A phenylalanine on a loop of the Sphingomonas toxin CcdB marks the site reviewed here, alongside a loop tryptophan and a patch of nonpolar strand residues. The binder is a nanobody. Nothing here is measured: structures and binding effects alike are computational predictions.

Target sequence: MAQFDVYRVPSTGGLAVDVQSDLLNHLRTRLVIPLLEGTDSDWPMPRLAPKVEVDGKLFTLATPFMIGVPLAELGGVAGSLSGQGYEIMAAVDVLLTGI

Starting nanobody: EVQLQASGGGLVQAGGSLRLSCAASGSVSNILAMAWYRQSPGKERELVAKSIFGLKTYADSVKGRFTISNDAAKNTVDLQMNSLKPEDTAVYYCNAEDIASPDPNGLPRDVWGQGTQVTVSS

The two are predicted to dock like this:
């Protein structure tokens, strides 16, 4: 498990990206953000909810719905968003600090 | 758009069991949470059980007796109700929190199923 790994979430059938630091991999929970399909959602504040790409498909990062989940609730790894790590962490910064 | 169909209600003797089922259809991949609520006459609708990313919460009055479970392959959420009491008599509603098109305040949109009556006789 690594920061920016994309997990399948069995309880929802959707995807979520792991935003937790690799220095905290010993914890039994991960902090994840859901990835929304059908990228035309009317989300307020686009910098808060940027578009990300997993295996050639676009998703919306649902940053306000960031949630800590037990490792047992995460499925298999479906990809990685490490190439967009700066954009994802910028969205988290908007959520936590405002601008 | 997400639609919810609830089933499994009915009449049962005190101490008995029922299983409620809620099937989601449509754009289900953007559902954040699924839950069961209930409403007794003259009372506000109250949360019974909720599953969000597999994390489960229960009202104090049903802990140890009710179990919520998900099947993402079937897009269902079930409520197993054991050791039923007359005070569990209510209309039970399935709920989903859809985050594809949040409301103007950025909150998830609630989707509600039809109510299903549960009546527990003494």
């Amino acid at each position: 498990m690594a920061q920016f790994d994309v997990y399948r979430v069995p309880s929802t059938g959707g995807l979520a990206v792991d935003v937790q630091s690799d220095l905290l991999n010993h914890l039994r929970t991960r902090l994840v953000i859901p990835l929304l399909e059908g990228t035309d959602s009317d989300w307020p504040m686009p910098r808060l909810a940027p578009k990300v790409e997993v295996d050639g498909k676009l998703f919306t990062l649902a940053t306000p719905f960031m949630i800590g989940v037990p490792l047992a609730e995460l499925g298999g790894v479906a990809g990685s968003l490490s190439g967009q790590g700066y954009e994802i962490m910028a969205a988290v910064d908007v959520l936590l600090t405002g601008i | 758009e997400v639609q919810l169909q609830a089933s499994g209600g009915g009449l049962v003797q005190a101490g008995g069991s029922l299983r409620l089922s809620c099937a989601a259809s449509g754009s289900v991949s953007n559902i954040l949470a699924m839950a069961w609520y209930r409403q007794s006459p003259g009372k506000e609708r109250e949360l019974v059980a909720k599953s969000i990313f597999g994390l489960k919460t229960y009202a104090d009055s049903v802990k140890g007796r009710f179990t919520i479970s998900n099947d993402a392959a079937k897009n269902t959420v079930d409520l197993q109700m054991n050791s039923l009491k007359p005070e569990d008599t209510a209309v039970y509603y399935c709920n989903a929190e859809d985050i594809a098109s949040p409301d103007p305040n950025g909150l998830p949109r609630d989707v509600w199923g039809q109510g299903t009556q549960v009546t527990v006789s003494s």

Numbering runs sequentially along each chain, not by an antibody scheme. At the start, that phenylalanine, target F65, meets binder L32, I99 and P108, while the binder's CDR2 loop lies against the strand patch. Each trial makes one or two swaps in the parent sequence, meaning the best binder so far, and is judged against it.

## Trial 1: G54S and A100Y

Binder G54, in CDR2, makes a backbone hydrogen bond to target S11, and A100, in CDR3, grazes target L36, S41, D42 and W43. For G54S with A100Y, the predicted outcome is a loss of affinity. The variant cannot be placed reliably on the target. Either larger side chain might crowd the site, but their effects cannot be separated, and both are dropped.

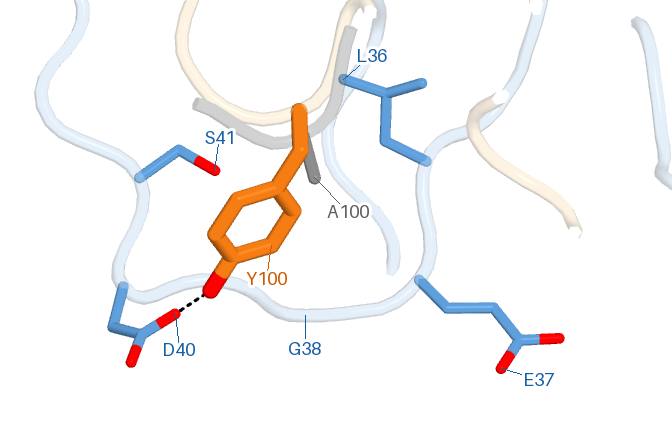
A100Y near target L36, E37, D40 and S41, with the old side chain gray, the new one orange and target residues blue. Here and below, any dashes link polar atoms that lie close in one sampled model; some don't hold up in repeat predictions, and the text doesn't count them.

## Trial 2: F53H

Binder F53, in CDR2, rests against target V9, T12, V32, P34, I67 and V69. In the F53H variant, the binder's modelled hold on the target is weaker. No dependable pose emerges. Histidine is probably too polar for this largely hydrocarbon patch, and the parent sequence stands.

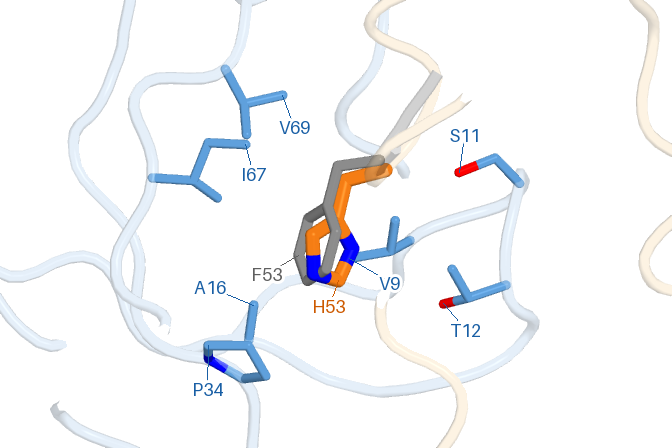
F53H among target V9, T12, P34, I67 and V69.

## Trial 3: A100S

This swap adds a hydroxyl to binder A100, which brushes target L36 and the S41 to W43 stretch. A100S is a predicted gain for binding and enters the parent sequence. Serine only skims target T39, S41 and W43, so contacts do not explain the gain. A small polar group may suit this polar rim.

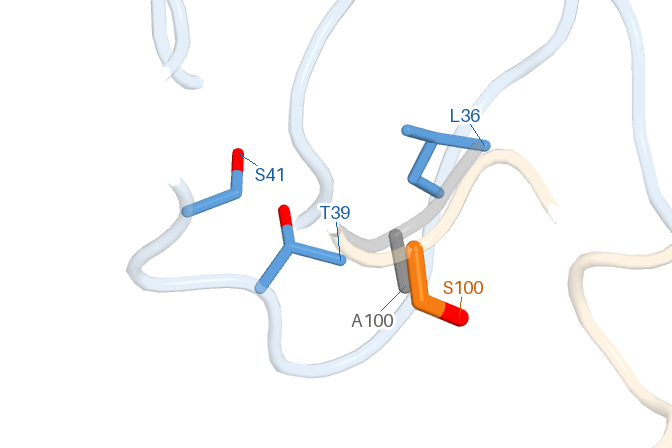
A100S beside target L36, T39 and S41.

## Trial 4: V28T

Binder V28, in CDR1, has only a glancing contact with target T12. For V28T, the prediction is essentially no change in affinity, and valine stays. Threonine makes no consistent contact, which suggests the position is too peripheral for so modest a swap to matter.

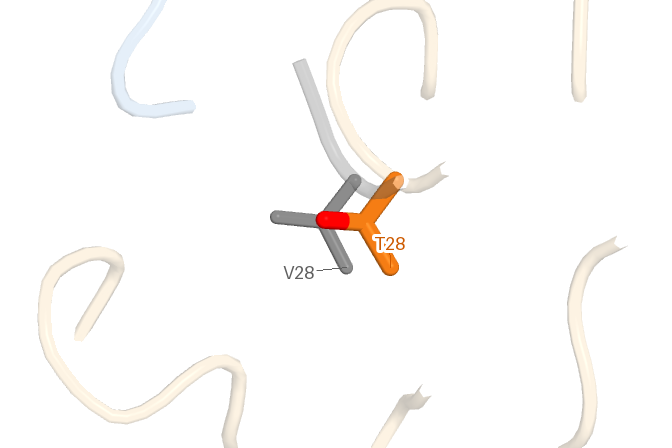
V28T, with no target residue near enough to draw.

## Trial 5: I99P

Binder I99, in CDR3, lies against target P34, L36 and F65. With I99P, the binder's hold is predicted to weaken, so the swap is discarded. The bound arrangement is uncertain. Proline restricts the backbone and removes its amide hydrogen, which could distort the loop.

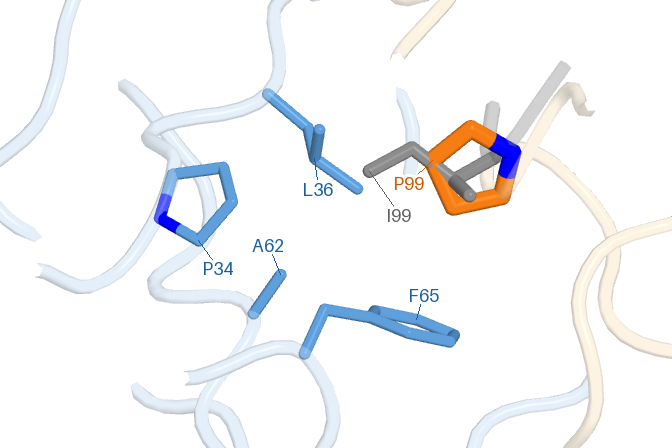
I99P with target P34, L36, A62 and F65.

## Trial 6: N30L and S100G

Binder N30, in CDR1, contacts target L36 and hydrogen-bonds to the E37 backbone, while binder S100 skims target T39, S41 and W43. Together, N30L and S100G are a large computed loss for binding, and neither is kept. No trustworthy pose results. Leucine cannot make a side-chain hydrogen bond and glycine may loosen CDR3; either could be responsible.

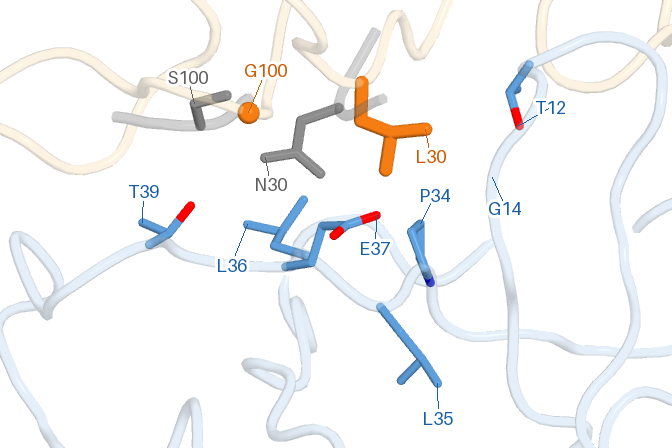
N30L and S100G near target P34, L36, E37 and T39.

## Trial 7: S100N

Binder S100, in light contact with target T39, S41 and W43, becomes asparagine. The predicted outcome is lower affinity, and serine remains. The variant has no well-defined placement. Polarity alone seems insufficient here, and size may count too.

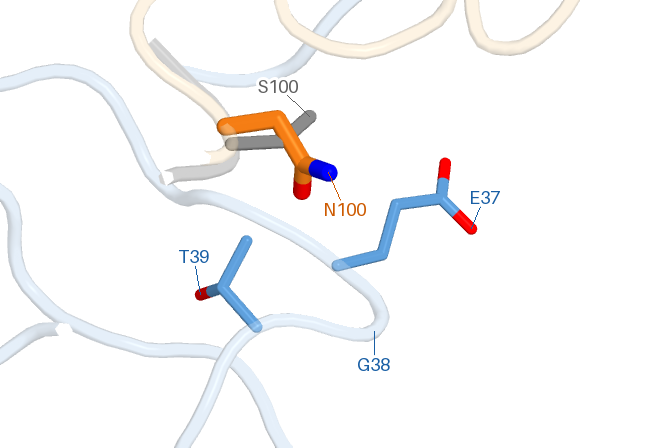
S100N beside target E37, G38 and T39.

## Trial 8: I99S and P102M

In CDR3, binder I99 meets target P34, L36 and F65, and binder P102 leans on target W43. In the double variant, the modelled hold is about unchanged, so the parent sequence stands. S99 retains target L36 and F65, M102 reaches target W43, P44, P64 and F65, and binder L32 picks up target P34. Methionine's reach may offset the smaller residue at 99, but neither swap is tested alone.

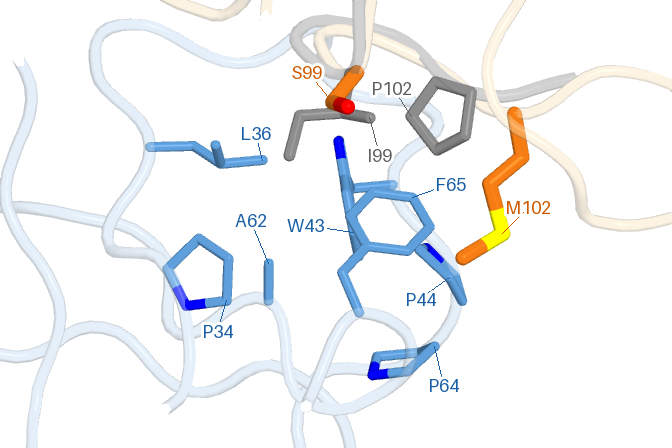
I99S and P102M with target L36, W43, P44, P64 and F65.

## Trial 9: L32V

Binder L32, in CDR1, sits against target F65. L32V is a predicted loss for binding and is set aside. No reliable pose shows the new contacts, but the shorter valine plausibly falls short of the ring.

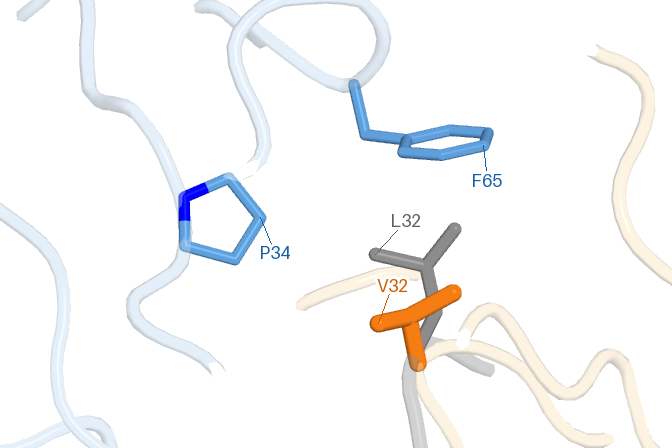
L32V next to target P34 and F65.

## Trial 10: F53L

Leucine replaces binder F53, whose ring spans target V9, T12, V32, P34, I67 and V69. For F53L, the computed outcome is a gain of affinity, and the swap is carried forward. Leucine keeps only target V9, T12 and P34, so broader contact is not the explanation. Taken with F53H, this suggests the patch prefers a nonpolar group and accommodates leucine more easily than a rigid ring.

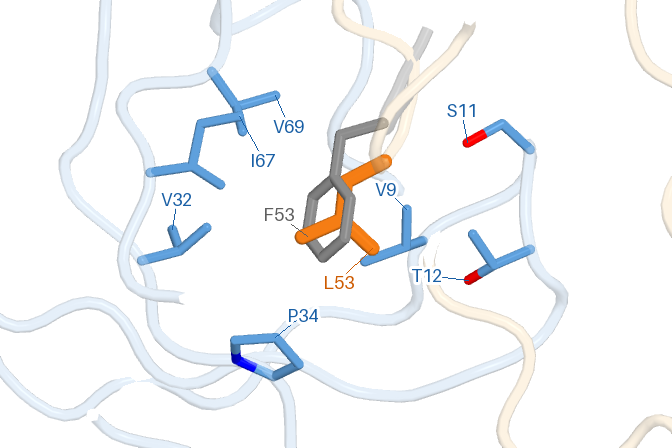
F53L among target V9, T12, V32, P34, I67 and V69.

## Trial 11: S100R

Binder S100 now grazes target D40 and W43. In the S100R variant, the expected hold on the target is weaker, and serine stays. Arginine makes the same faint contacts, with no salt bridge to target D40. Its length and charge apparently earn nothing here.

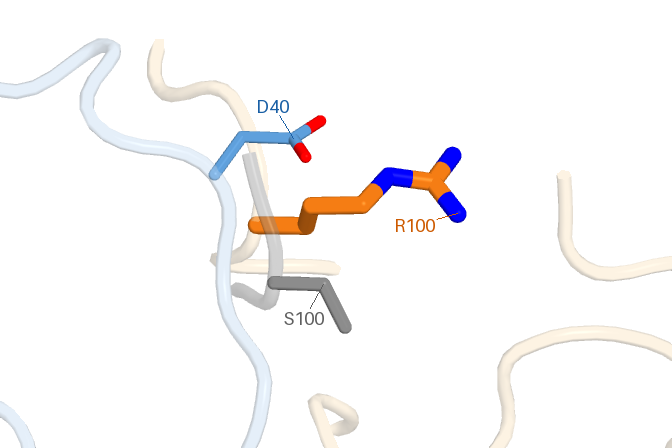
S100R near target D40.

## Trial 12: S100A

This swap returns binder S100, at the edge of target D40 and W43, to alanine. The reversal is a predicted loss for binding and is not adopted. Alanine brushes the same residues, so contacts offer no explanation, but the result agrees with trial 3 in favoring the hydroxyl.

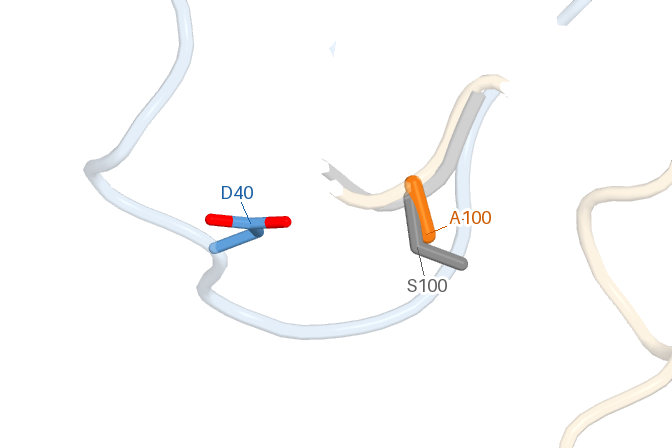
S100A near target D40.

## Trial 13: L32Y and G106K

Binder L32 rests on target F65, which binder G106, in CDR3, only just reaches. For L32Y with G106K, the predicted outcome is a large gain of affinity, and both join the parent sequence. Y32 contacts target P34 and F65 and hydrogen-bonds to the F65 backbone. K106 has no lasting target contact, and binder L53 loses target V9. Tyrosine, combining a ring with a polar anchor, is the likelier contributor, though no variant isolates it.

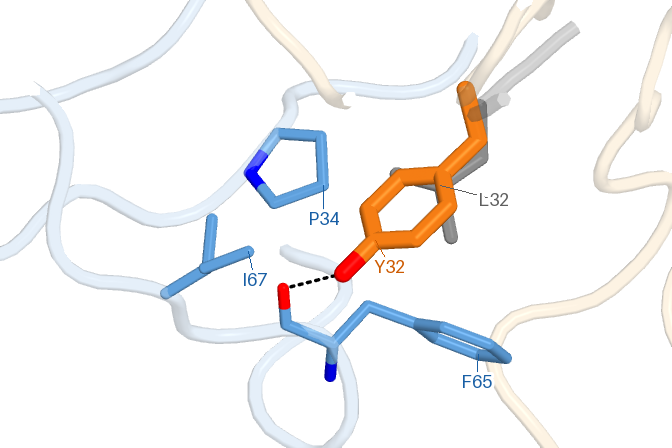
L32Y with target P34, F65 and I67.

## Trial 14: N30W

Tryptophan replaces binder N30, which touches target L36 and bonds to the E37 backbone. In the N30W variant, the modelled hold is far weaker, so asparagine stays. W30 contacts target T12, G14, L15, P34 and L36 and hydrogen-bonds to the L15 backbone, but the binder shifts. The E37 bond disappears, binder S29 leaves target E37, and binder Y32 loses its bond to target F65. The bulky ring seems to gain its contacts at its neighbors' expense.

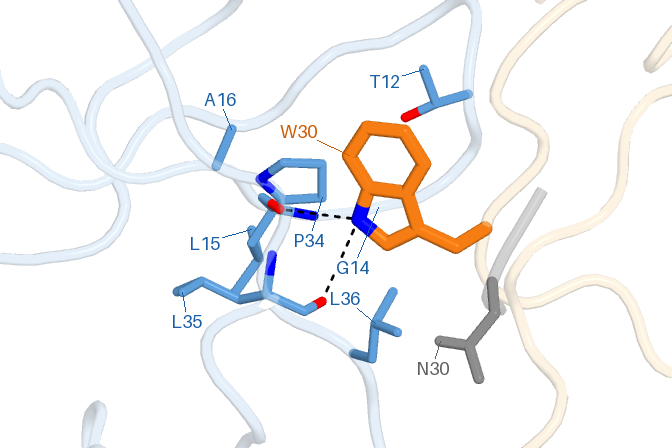
N30W among target T12, G14, L15, P34 and L36.

## Trial 15: P102V

Binder P102 now makes only marginal contact with target W43. P102V is predicted to be roughly binding-neutral, and proline is retained. Valine settles against target A49, T60 and A62 without evident benefit, suggesting a tolerant position.

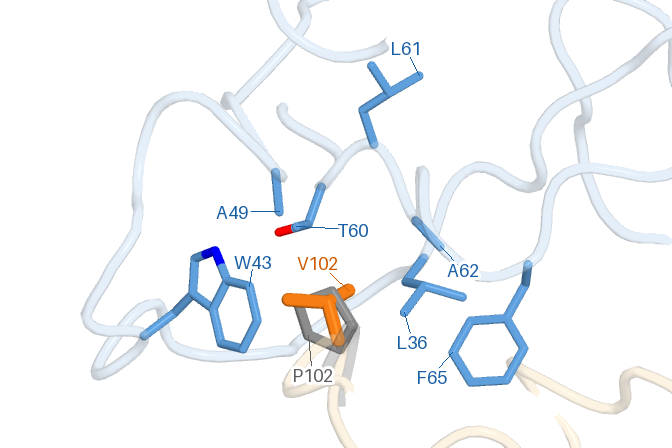
P102V with target W43, A49, T60 and A62.

## Trial 16: P108M

Binder P108, in CDR3, abuts target F65. For P108M, computed affinity is about the same, and the parent sequence stands. Methionine also meets target F65, and binder L53 regains target V9. Either nonpolar side chain appears adequate beside the ring.

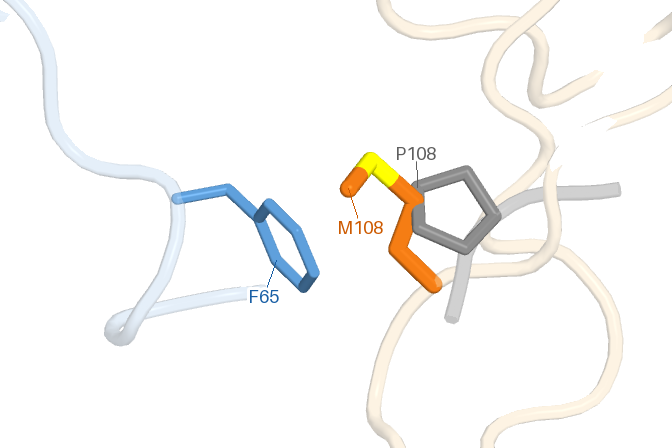
P108M beside target F65.

## Trial 17: I99L

Binder I99, now against target L36 and F65, becomes its isomer leucine. In the I99L variant, the predicted hold is stronger, and the swap is kept. The partners are unchanged, so they do not explain the gain. Moving the branch away from the backbone may improve the fit.

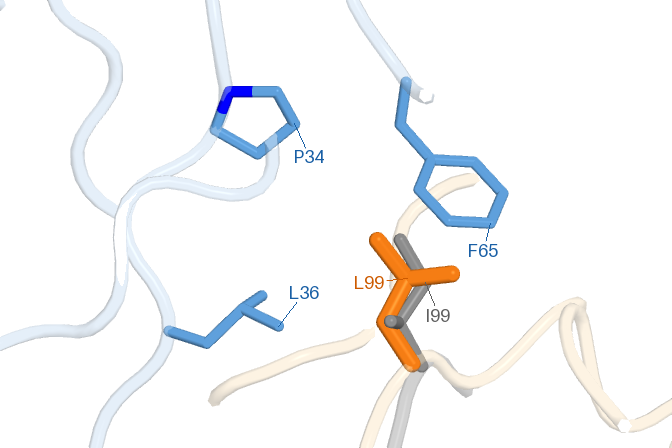
I99L with target P34, L36 and F65.

## Trial 18: L99D

Aspartate replaces binder L99 against target L36 and F65. L99D is a large predicted loss for binding, and leucine stays. No credible pose is found. Aspartate branches like leucine, so the likely cost is burying a charge against nonpolar side chains.

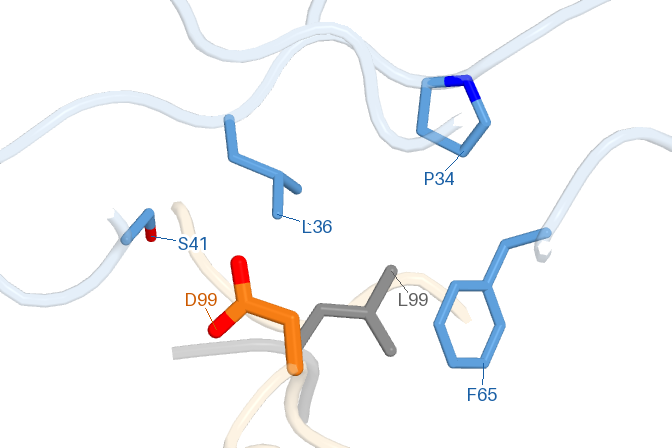
L99D laid onto the earlier design's pose, with target P34, L36, S41 and F65.

## The resulting design

The best design carries L32Y, F53L, I99L, A100S and G106K. It is predicted to bind far better than the starting nanobody, and its interface is modelled with confidence.

Final nanobody: EVQLQASGGGLVQAGGSLRLSCAASGSVSNIYAMAWYRQSPGKERELVAKSILGLKTYADSVKGRFTISNDAAKNTVDLQMNSLKPEDTAVYYCNAEDLSSPDPNKLPRDVWGQGTQVTVSS

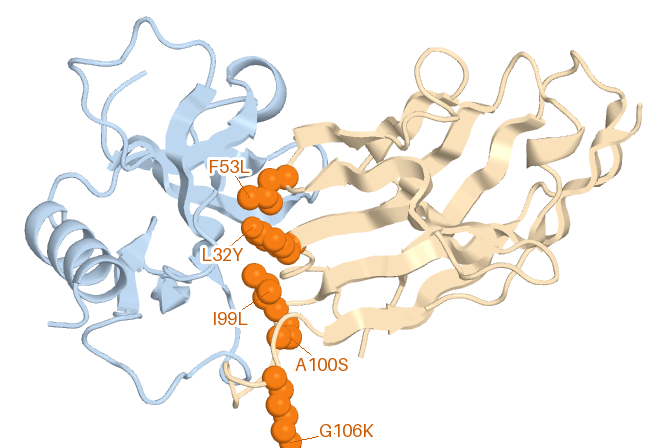
The whole final complex, with the target pale blue, the binder pale orange and side chains that differ from the start as orange spheres.

## What the target wants

The predictions favor a nonpolar surround for target F65, supplied by binder Y32, L99, L107 and P108. At 32, they favor tyrosine, with its bond to the target backbone, although it is tested only alongside K106. Leucine is the best residue tried at 99, while 108 accepts proline or methionine. Leucine is also preferred at 53, though it is not among the final model's firm contacts; binder I52 and L55 cover target I67.

Polar contacts frame this core. Binder N30 bonds to target E37 and S41, the binder G54 backbone bonds to target S11, and position 100 favors small, polar serine. The final model also pairs binder K56 with target E73 in a salt bridge and sets binder S101 and P104 against the target's W43 loop, though no swap probes these positions.

The predictions argue against aspartate or proline at binder position 99, histidine at 53, valine at 32, tryptophan at 30, and larger residues at 100. They favor preserving the existing hydrogen bonds over adding bulk that touches more of the target but shifts the binder.